The target is the toxin HicA from Burkholderiales: MANIVKVLAQMESSPGGVRFADLVSVCEHFFGAARQSGSSHAVFKTPWAGDPRVNIQNDKGKAKAYQVRQVLQAIAKLKGQGNEL

The starting binder is a nanobody, numbered sequentially along its chain: QVQLVESGGGLVQAGGSLRLSCAASGFTISTYTMAWFRRAPGKEREFVAAILRLIGSTFYTDSVKGRFTISRDHAKNTVSLQMNSLRPEDTAVYYCATVHNRDDSDYWGQGTRVTVSA

In silico complex, binder last:
């Protein structure tokens, strides 16, 4: 859990710096094994229809910043928690 | 200048409750993901709970899920840990900390001792 929380903190503060492998680990923790995966991308099943989707791409070892933000939104929805902002 | 000060620890019987508080000064708690860690006698420090700075999602280690609740109060600049249904194995020094994407700048409090008697 501690390693996952560190990646989650990075996803909020520096989404462009998140490594693809770290984002895969976060997604596996919350959504289970990838529905579809390869060296260039991974797709994860969500318990809802439609958006947000959990689809992440490997960009030279890094995740894409907008997909990092989409994963954060999906995790928040999964947990049923609103923002405190 | 940056400081985290934990309070609310003490002695409590199993099944009881405690509420820990962490007062932050020198920074605004919305700047960082905030977390609680604990260190039991003779054991390694372990993660307990965290709250993400932006989306406010909360995360817990498995052994405390359903019993502990992390929260924060932006007006008071504090983070709290409500601990219910306490067990002897929850006995530890509890630390409030920031969680950074680089470990060498994490801020830590001095800790507050929690003792849960059988």
């Amino acid at each position: 859990m501690a390693n996952i929380v560190k990646v989650l903190a990075q996803m909020e503060s520096s989404p462009g710096g998140v490594r693809f492998a770290d984002l895969v680990s976060v997604c596996e923790h919350f959504f289970g094994a990838a529905r579809q995966s390869g060296s260039s991308h991974a797709v994860f099943k969500t318990p809802w229809a439609g958006d947000p989707r959990v689809n992440i791409q490997n960009d030279k070892g890094k995740a894409k910043a907008y997909q990092v933000r989409q994963v954060l939104q999906a995790i928040a929805k999964l947990k049923g928690q609103g923002n405190e902002l | 200048q940056v400081q985290l000060v934990e309070s609310g620890g003490g002695l409590v019987q199993a099944g009881g409750s405690l509420r820990l508080s962490c007062a932050a000064s020198g920074f605004t708690i919305s700047t960082y993901t905030m977390a609680w860690f604990r260190r039991a006698p003779g054991k390694e420090r372990e993660f307990v709970a965290a709250i993400l700075r932006l989306i406010g999602s909360t995360f817990y280690t498995d052994s405390v899920k359903g019993r502990f609740t992390i929260s924060r109060d932006h007006a008071k600049n504090t983070v709290s840990l409500q601990m219910n249904s306490l067990r002897p194995e929850d006995t530890a020094v509890y630390y409030c900390a920031t969680v950074h994407n680089r470990d060498d700048s994490d801020y830590w409090g001095q800790g507050t001792r929690v003792t849960v008697s059988a």

All structures and changes in binding are computed, not measured.

The first step assesses F59Q, and the binder is predicted to underperform the starting design, which remains the baseline. Phe59, in CDR2, rests against the target's Leu8, Phe30, Ile75 and Lys79. With glutamine, no reliable pose emerges, suggesting that a polar amide cannot replace the ring on this largely hydrophobic patch.

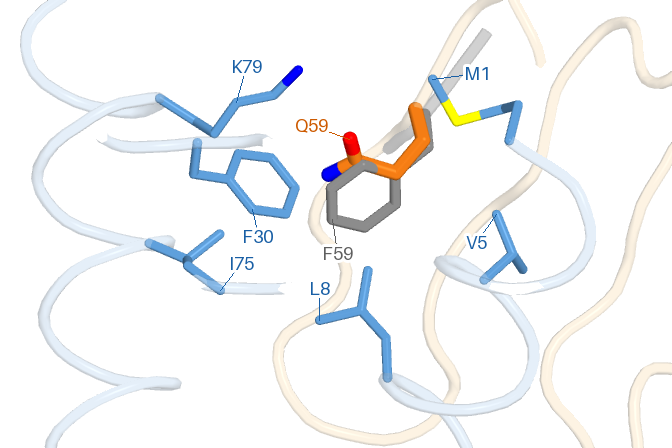
F59Q near target Leu8, Phe30, Ile75 and Lys79, with the old side chain gray, the new one orange and target residues blue. Each close-up shows one of several predicted models, with close polar atoms joined by dashes; the text goes by what most predictions agree on, which may be fewer bonds.

The model says I55Q+F59W weakens the interface. Trp59 keeps the phenylalanine's partners, while Gln55 retains a backbone hydrogen bond to target Glu12 but loses the packing against target Leu72. Either the lost hydrophobic contact or the bulkier ring could be responsible.

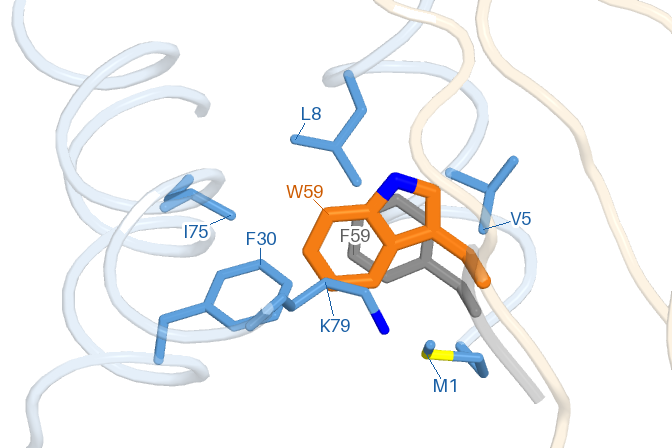
F59W beside target Leu8, Phe30, Ile75 and Lys79.

In predicted binding, the I55V+S57K+F59D+D103G variant is severely impaired. The binder cannot be placed with confidence. Plausible causes include a charge on the hydrophobic patch under Phe59 and removal of the salt bridge from CDR3's Asp103 to target Lys6.

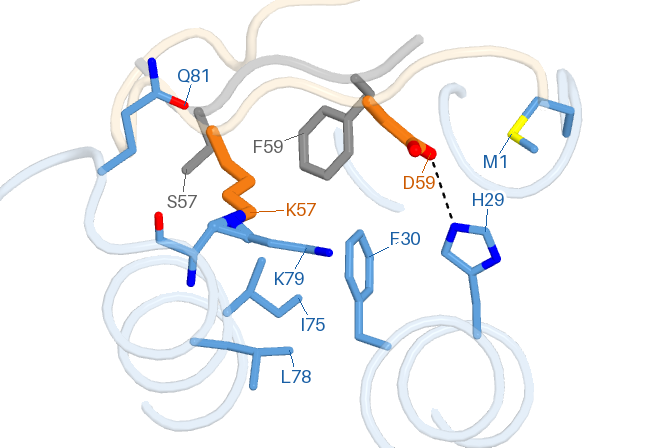
F59D and S57K near target Phe30, Ile75, Lys79 and Gln81.

With L54I, predicted binding stays about level, and the swap is not kept. Both isomers lie against target Glu12 and hydrogen-bond to it through the CDR2 backbone, so the shifted branch appears to matter little.

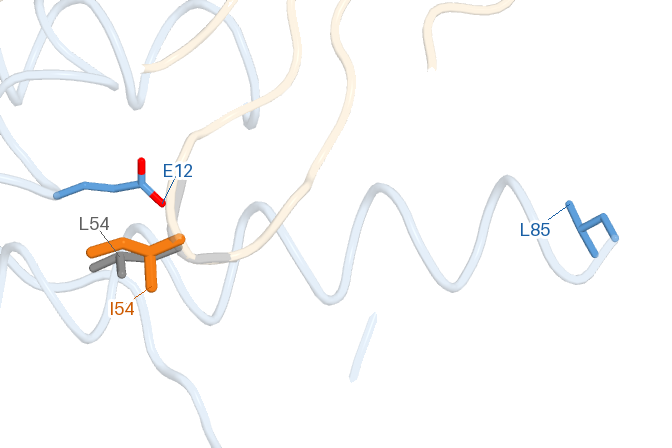
L54I with target Glu12 and Leu85.

Assessed with L54W+T58D, the binder is expected to fall short of the baseline. Trp54 preserves the contacts with target Glu12. Asp58 keeps a backbone bond to target Lys79 but loses threonine's backbone and side-chain bonds to target Gln81, which may contribute to the decline.

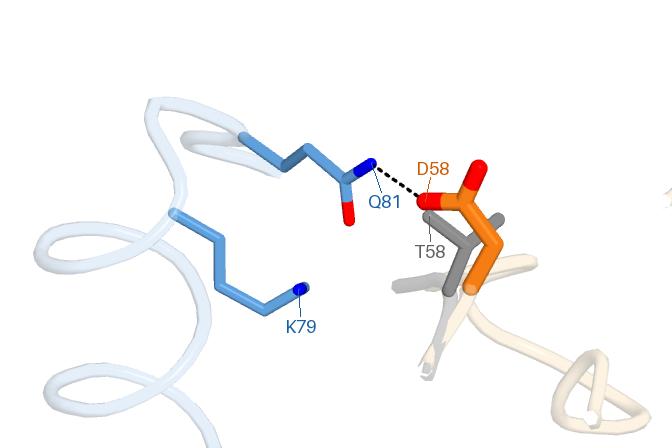
T58D beside target Lys79 and Gln81.

According to the model, R102Y strengthens the interface, and it enters the baseline. Arg102, in CDR3, has no stable partner. Tyrosine lies against the target's Gln10, Arg19 and Asp22, hydrogen-bonds to Asp22 and the Arg19 backbone, and bonds to Gln10 through its own backbone. A rigid ring tipped with a hydroxyl seems to suit this polar site. The binder's neighboring Asn101 also gains hydrogen bonds to target Lys6 and Ser13.

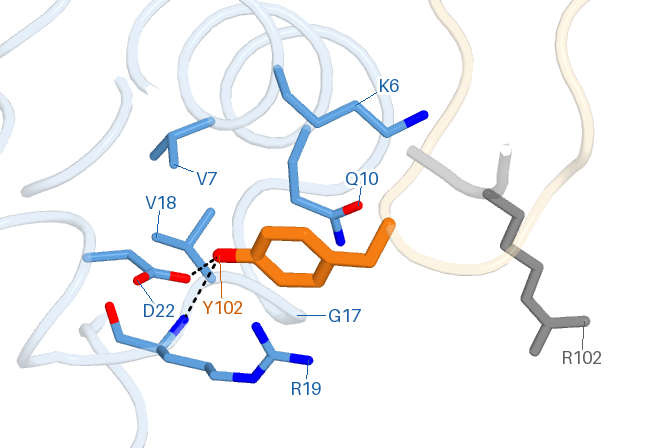
R102Y among target Gln10, Val18, Arg19 and Asp22.

In modelled binding, the L52I+V99I variant is greatly impaired. Ile52 keeps target Leu8 and Glu12, whereas Ile99 in CDR3 keeps target Lys6 but loses Ala9. The binder's His100, Asn101 and Tyr102 all lose backbone bonds to the target, suggesting that even conservative swaps can displace this loop.

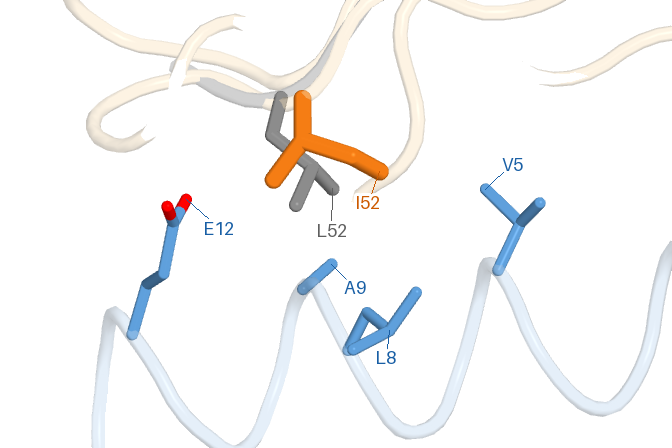
L52I near target Val5, Leu8, Ala9 and Glu12.

With R53Y+G56Y+H100Q+D106W, computed binding goes down. Tyr53 adds hydrogen bonds to the target backbone at Glu12 and Ser13, while Tyr56 finds no lasting partner. Trp106 trades a salt bridge to target Lys6 for packing, and binder residues 100 and 101 lose their backbone bonds to that lysine. The CDR3 losses may outweigh the gains.

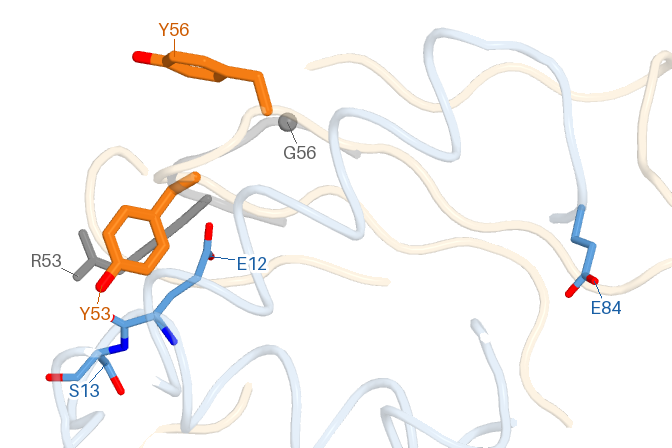
R53Y and G56Y with target Glu12, Ser13 and Glu84.

The next step assesses Y102K, which is predicted to trail the baseline. Lysine forms a salt bridge with target Asp22 but gives up the tyrosine's packing and hydrogen bonds. Complementary charge alone appears to be a poor substitute.

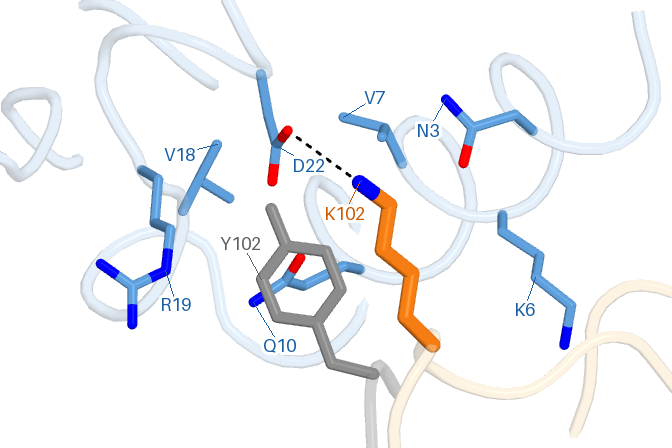
Y102K near target Gln10, Arg19 and Asp22.

The model indicates that L54H+S57D weakens the interface sharply. His54 still engages target Glu12 and Asp57 still lies against target Lys79, so the contacts do not explain the drop.

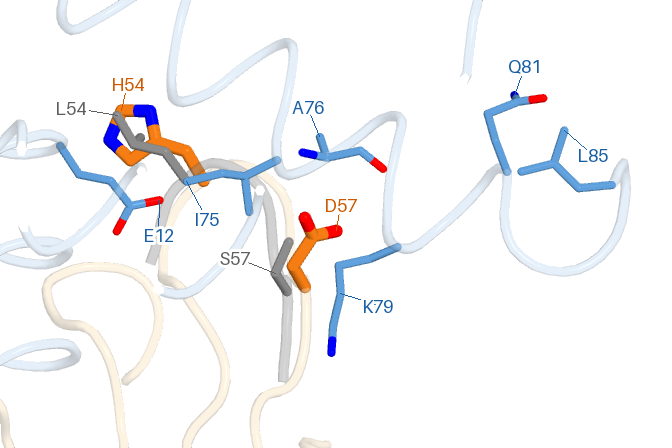
S57D and L54H with target Glu12, Ala76 and Lys79.

As for binding, the D104Y variant is predicted to be essentially unchanged, and the baseline stands. Either side chain at this CDR3 position only grazes target Lys6, which probably explains the tolerance.

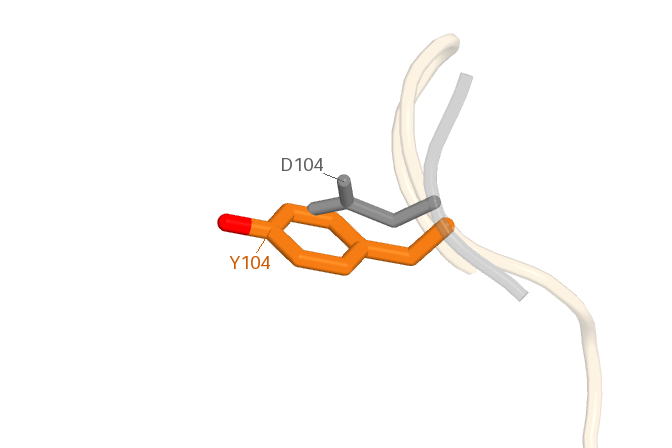
D104Y, with no target residue near enough to draw.

With L54Y+S57Y+N101T+Y102L, expected binding falls steeply. Tyr54 loses the backbone bond to target Glu12, and Tyr57 meets target Ala76 instead of Lys79. Thr101 and Leu102 merely brush the target, so the loss of their hydrogen bonds and packing is a likely contributor.

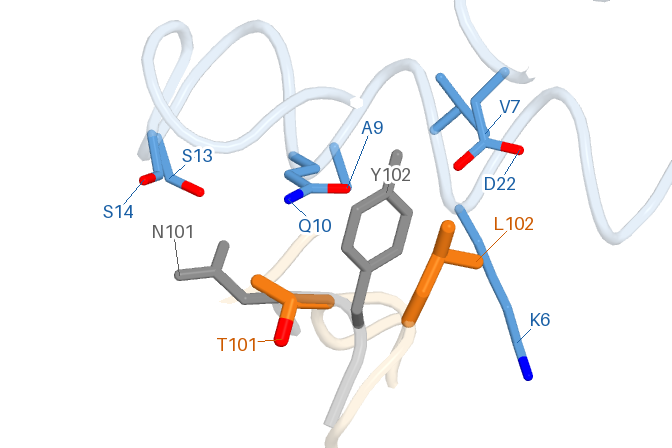
Y102L and N101T near target Lys6, Gln10, Ser13 and Asp22.

Assessed with H100Y, the binder is predicted to do worse than the baseline. His100 bonds through its backbone to target Lys6, which Tyr100 hardly reaches. The binder's Asn101 loses its bond to the same lysine, suggesting that the larger ring unsettles the loop in this sequence context.

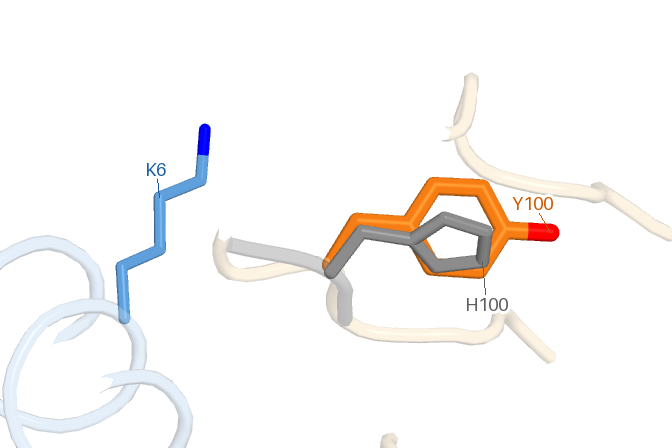
H100Y beside target Lys6.

The model says R53L+V99W greatly weakens the interface. In the baseline, Arg53 makes a backbone bond to target Glu12, and Val99 sits against target Lys6 and Ala9. The variant has no dependable pose; tryptophan may be too large to fit against that helix, although its effect is not isolated.

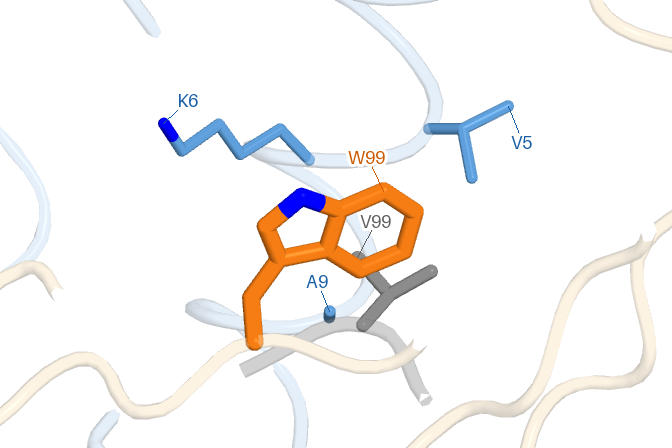
V99W with target Val5, Lys6 and Ala9.

In computed binding, the L54S+Y102R variant is impaired. Ser54 keeps the backbone bond to target Glu12 but no longer packs against it. The restored Arg102 only skims target Gln10, giving up the network that tyrosine brings.

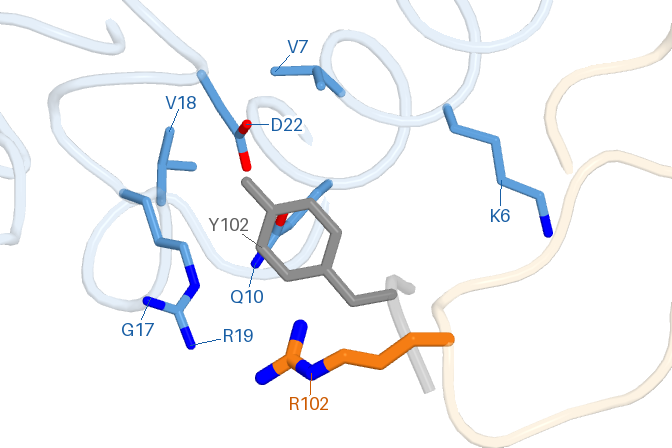
Y102R near target Gln10, Arg19 and Asp22.

With L52Y+G56E+S57I+F59P, predicted binding declines. Tyr52 exchanges target Glu12 for Val5, Glu56 scarcely meets target Lys79, and Ile57 maintains packing on that lysine. Pro59 loses the ring's contacts, including target Leu8 and Phe30, a plausible cost given the earlier swaps there.

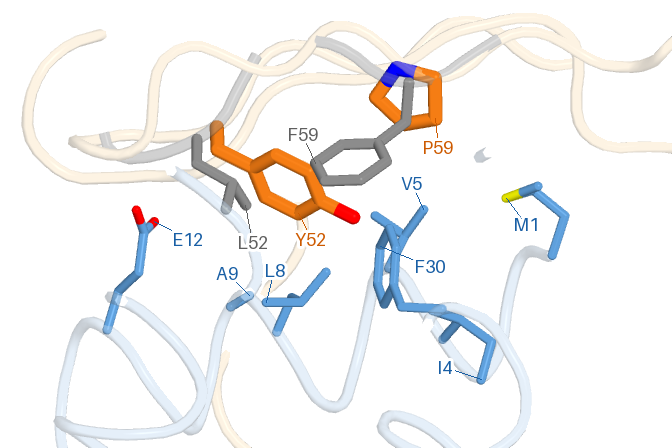
F59P and L52Y among target Met1, Val5, Leu8 and Phe30.

Assessed with S57I+V99I+N101G+D104Y, the binder is predicted to outperform the baseline, and all four swaps carry forward. Ile57 reaches target Phe30 as well as Lys79, extending hydrophobic coverage, while binder Arg53 gains a bond to the backbone of target Glu12. Ile99 retains target Lys6, Gly101 gives up asparagine's hydrogen bonds, and Tyr104 has no persistent contact. Glycine's flexibility may help the loop accommodate Ile99, but no single swap can be credited.

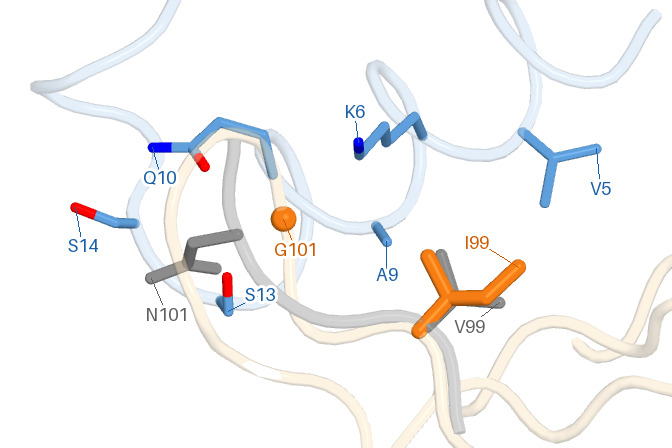
N101G and V99I near target Lys6, Ala9, Gln10 and Ser13.

The model finds that L52I+H100Y strengthens the interface, and both swaps join the baseline. Ile52 packs against target Val5 in addition to Leu8. Where His100 now makes only glancing contact, Tyr100 rests on target Ser13 and bonds to it through its own backbone. Both swaps appear in earlier losing variants, so their value probably depends on each other or on the altered surroundings, perhaps Gly101.

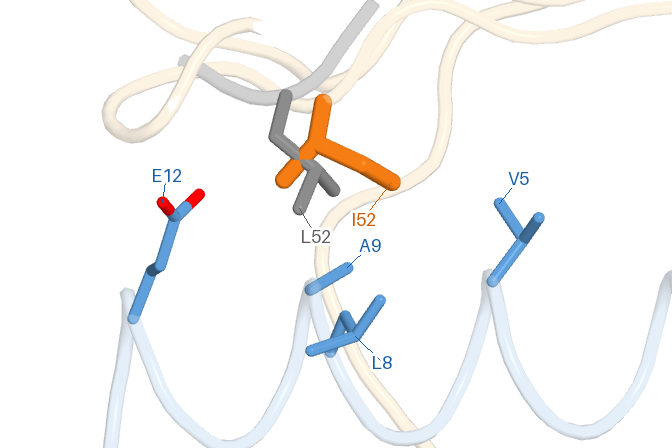
L52I beside target Val5, Leu8, Ala9 and Glu12.

In predicted binding, the L54K+G56Q+Y102I+D106E variant is heavily impaired, and it is not kept. Lys54 preserves the contacts with target Glu12, and neither Gln56 nor Glu106 settles on the target. Ile102 loses the entire tyrosine site, which here includes target Val7 and Val18, and this is the likeliest cause.

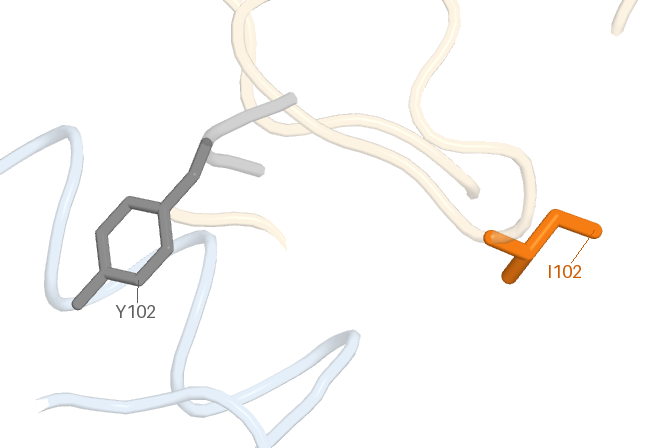
Y102I with the old binder laid onto the new pose and no target residue near enough to draw.

The best design carries L52I+S57I+V99I+H100Y+N101G+R102Y+D104Y and is predicted to bind far better than the start, with a confidently modelled interface: QVQLVESGGGLVQAGGSLRLSCAASGFTISTYTMAWFRRAPGKEREFVAAIIRLIGITFYTDSVKGRFTISRDHAKNTVSLQMNSLRPEDTAVYYCATIYGYDYSDYWGQGTRVTVSA

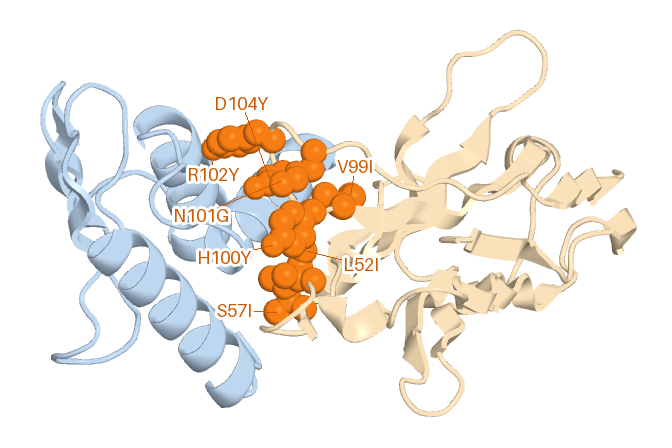
The final complex, with the target pale blue, the binder pale orange and side chains that differ from the start as orange spheres.

Against HicA, the predictions favor a binder that covers the hydrophobic face of the helices and reaches the adjacent polar site. On the hydrophobic face, binder Phe59 contacts target Met1, Ile4, Val5, Leu8, His29 and Phe30, supported by the binder's nonpolar Phe47, Ala50, Ile52, Ile55 and Ile57. At the polar site, position 102 does best with tyrosine, which combines ring packing with hydrogen bonds to target Gln10, Arg19 and Asp22. The backbone of binder residues 53 to 55 holds target Glu12, with leucine or isoleucine serving about equally at 54. In CDR3, Ile99 and Tyr100 meet target Lys6 and Ser13, respectively, and appear in improved designs only alongside Gly101 and its accompanying swaps.

The predictions disfavor glutamine at binder position 59 and basic side chains at 102. Variants with aspartate, proline or tryptophan at 59, aliphatic residues at 102 or tryptophan at 99 also lose, although always with other swaps present. Swaps at 52, 99 and 100 are best judged in context, since the same substitution can accompany a predicted loss on one baseline and a gain on another.